Target, very short patch repair endonuclease from Pseudomonadota: MPDTLSPEQRSARMALIRHKNTKPEHTVRRILHKLGYRFRLHANLPGKPDIVFSKRRMVIFVHGCFWHSHAAPSCTKARIPKSNQAYWVPKLRRNTERDMNNITQLESEGWQVMTVWECQLQQPDLAERLRVFLGPQRL

Starting design, a 64-residue minibinder: MSKYAEDEEDEEDYQFLKKLERKAKKEYKKKYGKGSKKGYERFYDENSDEYAKEFEQWKKKKKQ

In silico complex, binder last:
């Protein structure tokens, strides 16, 4: 059956859907569901991790490369614009310090922490890296 | 992630900054043609006070 939406309506709807459905954490959650893992999305933990495995005490953060200052040579998404460095540099430094403090706190409480970066979402080995970190789906 | 650390304001600020960079790139191309990456960066830096003022004015308006 043909789609009843106009081309303009379909384009606007698709843009909204893509925005909601392409958020980095949603991509990782979909992969984990497909792999058969069960997890929670809400826990009162340092940094409010995007994905929580309470029983195995593991958490996954899904970070935007710009906002969390991904310091990998292969990452081009973390560039700080020169025009407003006085605005951005203190803000991004505060985020990095908060990230470090959250990870340190989590690890001191017995949690294992993995970070998935925005630029890594399309890498073909992401599912395997998740599997290696997490181990068997059920213990 | 479009929203970082529960702060939608940061995402809005980032999007407005990207808008300013696109505007500046168009202005550079209009003045100098295709140009170069280094030429664009110098142009942007030379006008950075203007863009910083526009950003701050936008932020004030948004809070009101």

The site had two neighboring parts. One was a largely aromatic patch on the target's helices, formed by Phe66, Trp67, Tyr87 and Trp88, with Lys91 beside it. The other was a target loop carrying Arg79, Pro81, Lys82, Ser83 and Asn84. The binder's first helix lay mainly against the aromatic patch, and its second ran along the loop to Tyr87.

Every structure and effect described here was computed, not measured. Each trial mutated the template, meaning the best design up to that point, and was compared with it.

Leu17Met, in the binder's first helix, outperformed the starting design in silico by a wide margin. Leucine had rested against target Pro81, Asn84 and Trp88, and methionine kept these while also reaching Phe66. Its longer, unbranched side chain probably fitted this mostly nonpolar surface better. The second helix also gained contacts with target Arg79 and Lys82. This variant became the template.

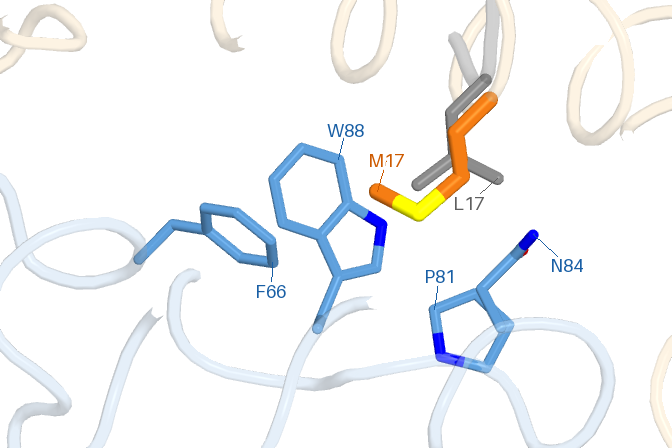
Leu17Met beside target Phe66, Pro81, Asn84 and Trp88, with the old side chain gray, the new one orange and target residues blue. These views use one predicted model apiece and draw its polar contacts as dashes; a bond that most other predictions lack is treated as absent in the text.

Tyr14Asp/Phe16Tyr, both in the first helix, underperformed in silico. Binder Tyr14 had lain against target Phe66, Trp67 and Trp88. In a different pose, aspartate touched and hydrogen-bonded to Trp67 and formed a salt bridge with Arg98, but left the other two rings. Binder position 16 had no consistent contact either way. Lost aromatic packing was a plausible cause, although the mutations were not separated.

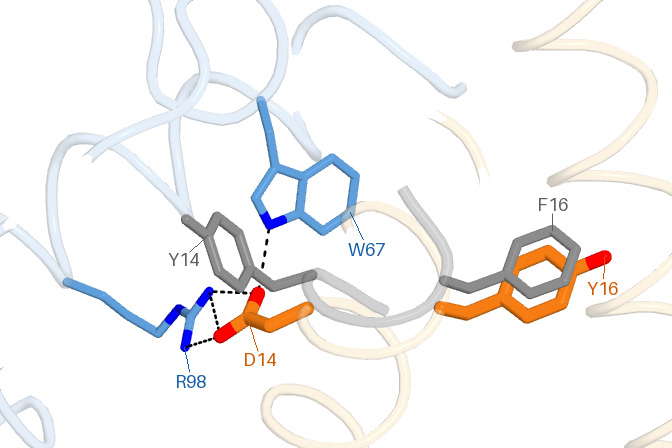
Tyr14Asp/Phe16Tyr, shown with target Trp67 and Arg98.

Tyr14Phe performed on a par with the template. Phenylalanine met the same three target rings as tyrosine, suggesting that the hydroxyl added little. The template kept Tyr14.

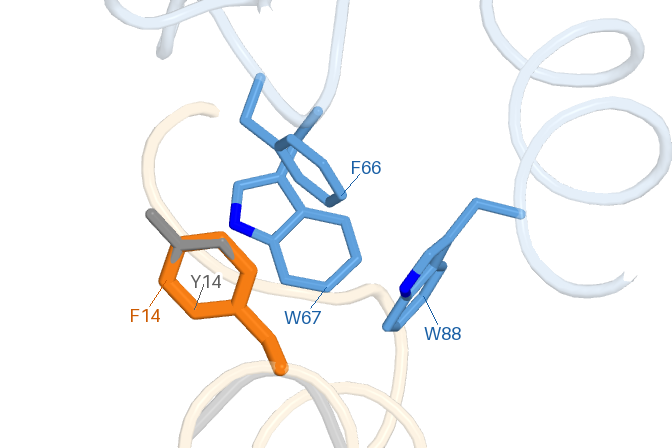
Tyr14Phe among target Phe66, Trp67 and Trp88.

Ser2Val, in the binder's N-terminal loop, made no clear difference. Serine had only grazed target Glu25, Val62, Gly64 and His68, whereas valine settled against Trp67. The new nonpolar contact brought no evident benefit, and the mutation was dropped.

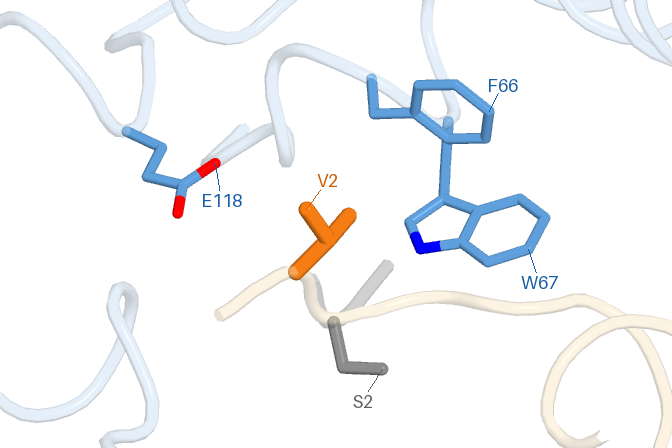
Ser2Val with target Phe66, Trp67 and Glu118.

With Tyr44Val, in the second helix, the design underperformed severely in silico. Tyrosine had leaned on target Pro81 and hydrogen-bonded to Asn84. The variant could not be placed reliably on the target, so its contacts were unknown. A short, nonpolar valine presumably lacked both the reach and the polar group to engage the loop.

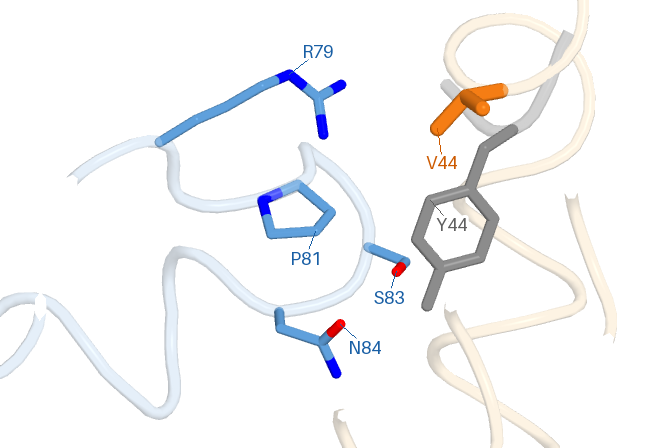
Tyr44Val, overlaid on the template's pose, with target Arg79, Pro81, Ser83 and Asn84.

Tyr44Glu greatly outperformed the template in silico. Glutamate retained the contact with target Pro81 and exchanged the hydrogen bond to Asn84 for a salt bridge with Arg79, while binder Phe55 came to rest against Asn84. A side chain long enough to touch the proline, and charged to complement the arginine, appeared to suit this basic loop. The mutation was carried forward.

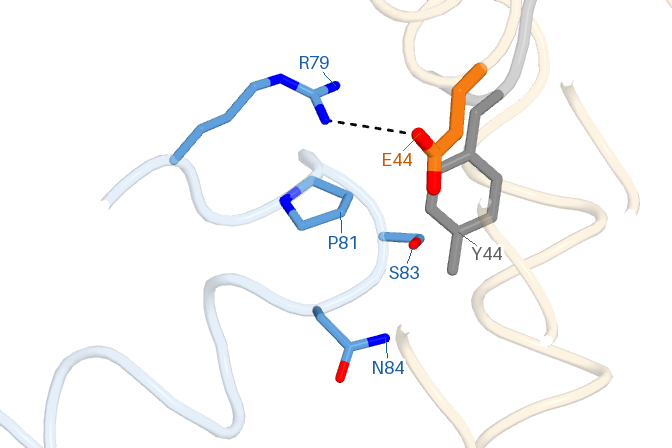
Tyr44Glu facing target Arg79, Pro81, Ser83 and Asn84.

Glu44Lys, at the same position, underperformed the new template by a large margin in silico. Lysine held neither target Arg79 nor Pro81. The loss spread along the helix: binder Lys37 left target Thr76, Glu41 stopped packing against Arg79, and Asp45 lost its salt bridge to that arginine. Repulsion between like charges was the likely reason, since lysine has ample length. Glu44 stayed.

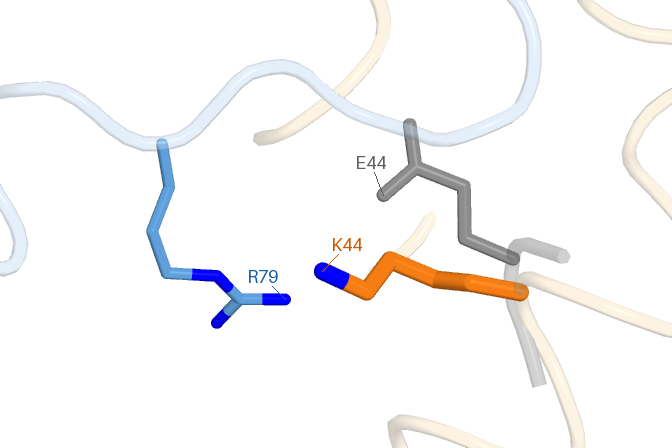
Glu44Lys near target Arg79.

Glu21Gln/Ser48Ala, one mutation in each helix, outperformed the template in silico. Binder position 21 touched target Pro81 before and after, and position 48 remained against Lys82 and Ser83, so the contacts did not explain the gain. Glutamine removes a charge next to a nonpolar ring and alanine favors helix formation, but neither mutation was tested alone. Both entered the template.

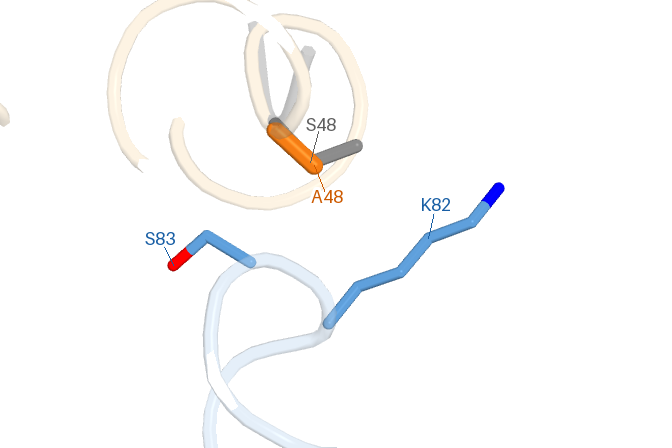
The Ser48Ala mutation of the pair, with target Lys82 and Ser83.

Glu41Phe, in the second helix, left performance essentially unchanged. Phenylalanine gave up the salt bridge with target Arg79, but preserved the packing and the backbone hydrogen bond there and added a contact with Thr76. Binder Lys37 lost its hydrogen bond to that threonine. Extra packing may have offset the lost polar interactions, with Glu44 and Asp45 still available to pair with the arginine. Glu41 was retained.

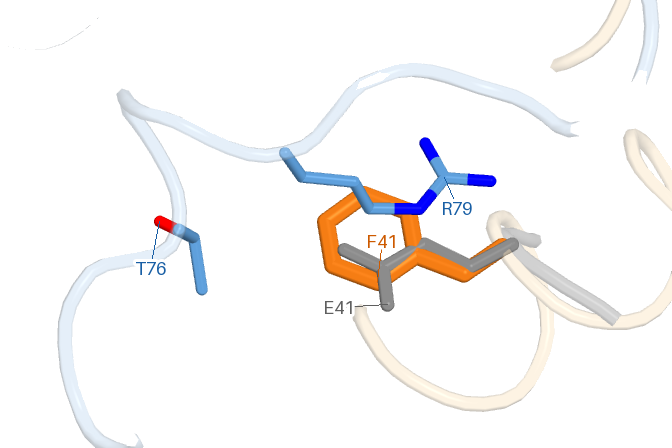
Glu41Phe alongside target Thr76 and Arg79.

Asp10Gln/Tyr14Lys, in the first helix, fell far behind, underperforming the template in silico. Binder Asp10 had touched target Trp67 and formed a salt bridge with Lys91, while Tyr14 had covered Phe66, Trp67 and Trp88. No dependable pose emerged for the variant. It removed the partner of Lys91 and put a positive charge in place of an aromatic ring, and either change could have been responsible.

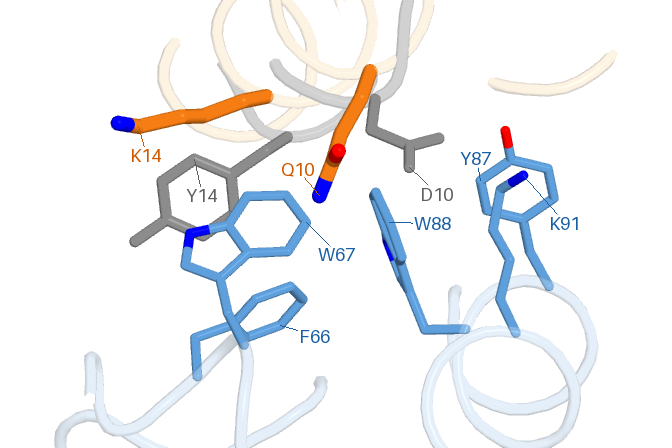
Asp10Gln/Tyr14Lys, overlaid on the template's pose, with target Phe66, Trp67, Tyr87, Trp88 and Lys91.

Lys59Arg, late in the second helix, roughly matched the template and was not adopted. Both side chains lay against target Tyr87, but only lysine hydrogen-bonded to it. That bond seemed dispensable when another long, basic residue maintained the contact.

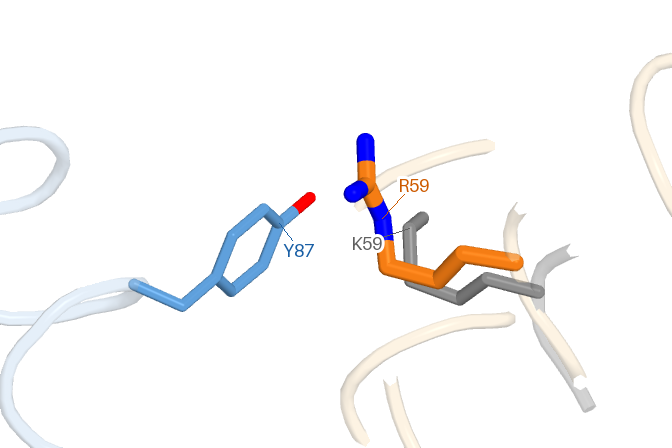
Lys59Arg next to target Tyr87.

Glu11His/Ala52Pro underperformed heavily in silico. In the first helix, Glu11 had only brushed target Trp67, and histidine made similarly faint contacts with target Ile17, Asn21 and Trp67. In the second, proline touched target Ser83 as alanine had. Elsewhere on that helix, however, Lys37 lost its hydrogen bond to target Thr76, Ala48 left Lys82 and Phe55 left Asn84. Proline cannot donate a helical backbone hydrogen bond and may have distorted the helix, though its effect was not isolated.

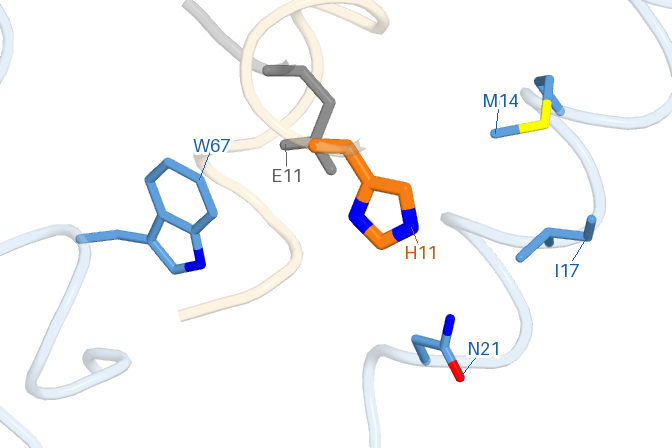
The Glu11His mutation of the pair, with target Met14, Ile17, Asn21 and Trp67.

The combination Tyr14Phe/Asp45Lys underperformed the template in silico. Phenylalanine again preserved the aromatic contacts. In the second helix, Asp45 had formed a salt bridge with target Arg79, touched Lys82 and hydrogen-bonded to its backbone, whereas lysine merely skimmed Lys82. Binder Lys37 also lost hold of target Thr76, and Glu41 no longer packed against Arg79. Since Tyr14Phe alone had been neutral on an earlier template, the charge reversal beside the basic loop was the likelier cause.

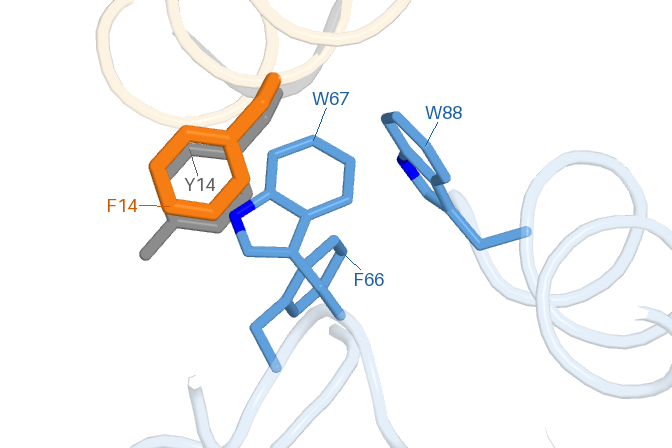
The Tyr14Phe mutation of the pair, with target Phe66, Trp67 and Trp88.

Ala5Glu, in the N-terminal loop, came out about level with the template. Alanine had touched target Trp67, but glutamate found no regular partner. The pose shifted, and binder Glu6 took up contact with Trp67 while releasing its salt bridge to Arg98. The loop seemed able to rearrange at little cost. Ala5 was kept.

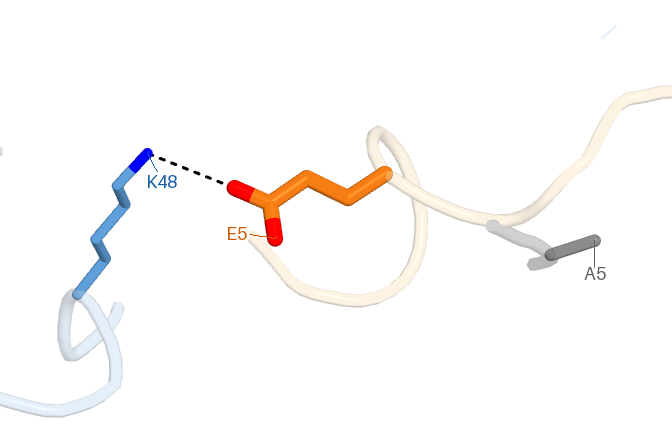
Ala5Glu, shown with target Lys48.

Met17Asn, in the first helix, underperformed in silico. Asparagine touched and hydrogen-bonded to target Asn84, but abandoned Phe66, Pro81 and Trp88. Binder Tyr4 gained a contact with target Lys23, and Lys59 lost its hydrogen bond to Tyr87. As with the comparison to leucine, nonpolar reach appeared to matter here, and a new hydrogen bond did not make up for it.

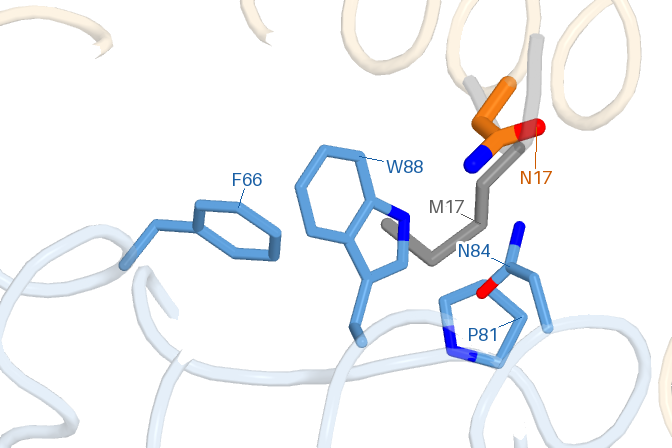
Met17Asn with target Phe66, Pro81, Asn84 and Trp88.

Ser2His had no appreciable effect and was not kept. In this template serine had no persistent target contact, while histidine lay against Trp67. As with valine, reaching that ring from the binder's terminus seemed to add little.

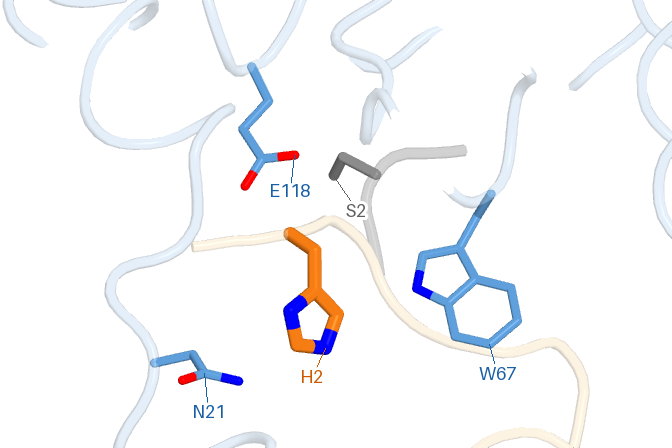
Ser2His with target Asn21, Trp67 and Glu118.

The best design overall was Leu17Met/Glu21Gln/Tyr44Glu/Ser48Ala, which far outperformed the starting design in silico and had a confidently predicted interface.

Final sequence: MSKYAEDEEDEEDYQFMKKLQRKAKKEYKKKYGKGSKKGYERFEDENADEYAKEFEQWKKKKKQ

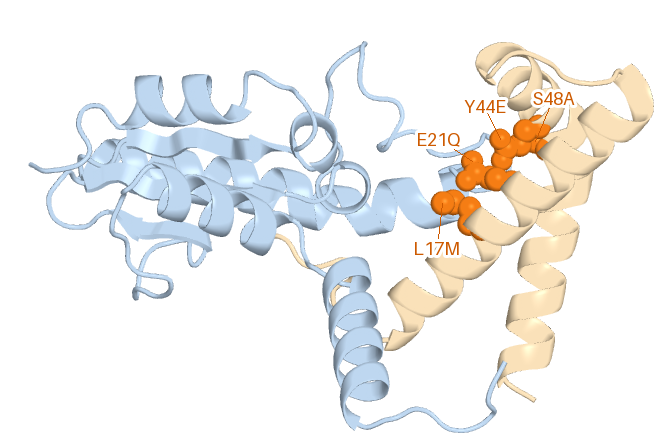
The final complex, with the target pale blue, the binder pale orange and side chains that differ from the start as orange spheres.

Against the target's aromatic patch, the predictions favored a long, flexible nonpolar residue at binder position 17, where methionine spanned Phe66, Pro81, Asn84 and Trp88. Position 14 accepted tyrosine or phenylalanine, while both variants with a charge there underperformed, each alongside a second mutation. Binder Asp10 paired with target Lys91, and Asp13, Phe55 and Lys59 surrounded Tyr87, though of these only position 59 was varied alone.

Along the target's basic loop, the predictions favored acidic side chains facing Arg79, most clearly glutamate at binder position 44 and probably aspartate at 45. Gln21 and Ala48 were favored as a pair. Position 41 tolerated phenylalanine, position 59 tolerated arginine, and changes at 2 and 5 offered no gain. The predictions argued against lysine or valine at 44 and a short polar residue at 17, and, less directly, against lysine at 45 and proline within the second helix.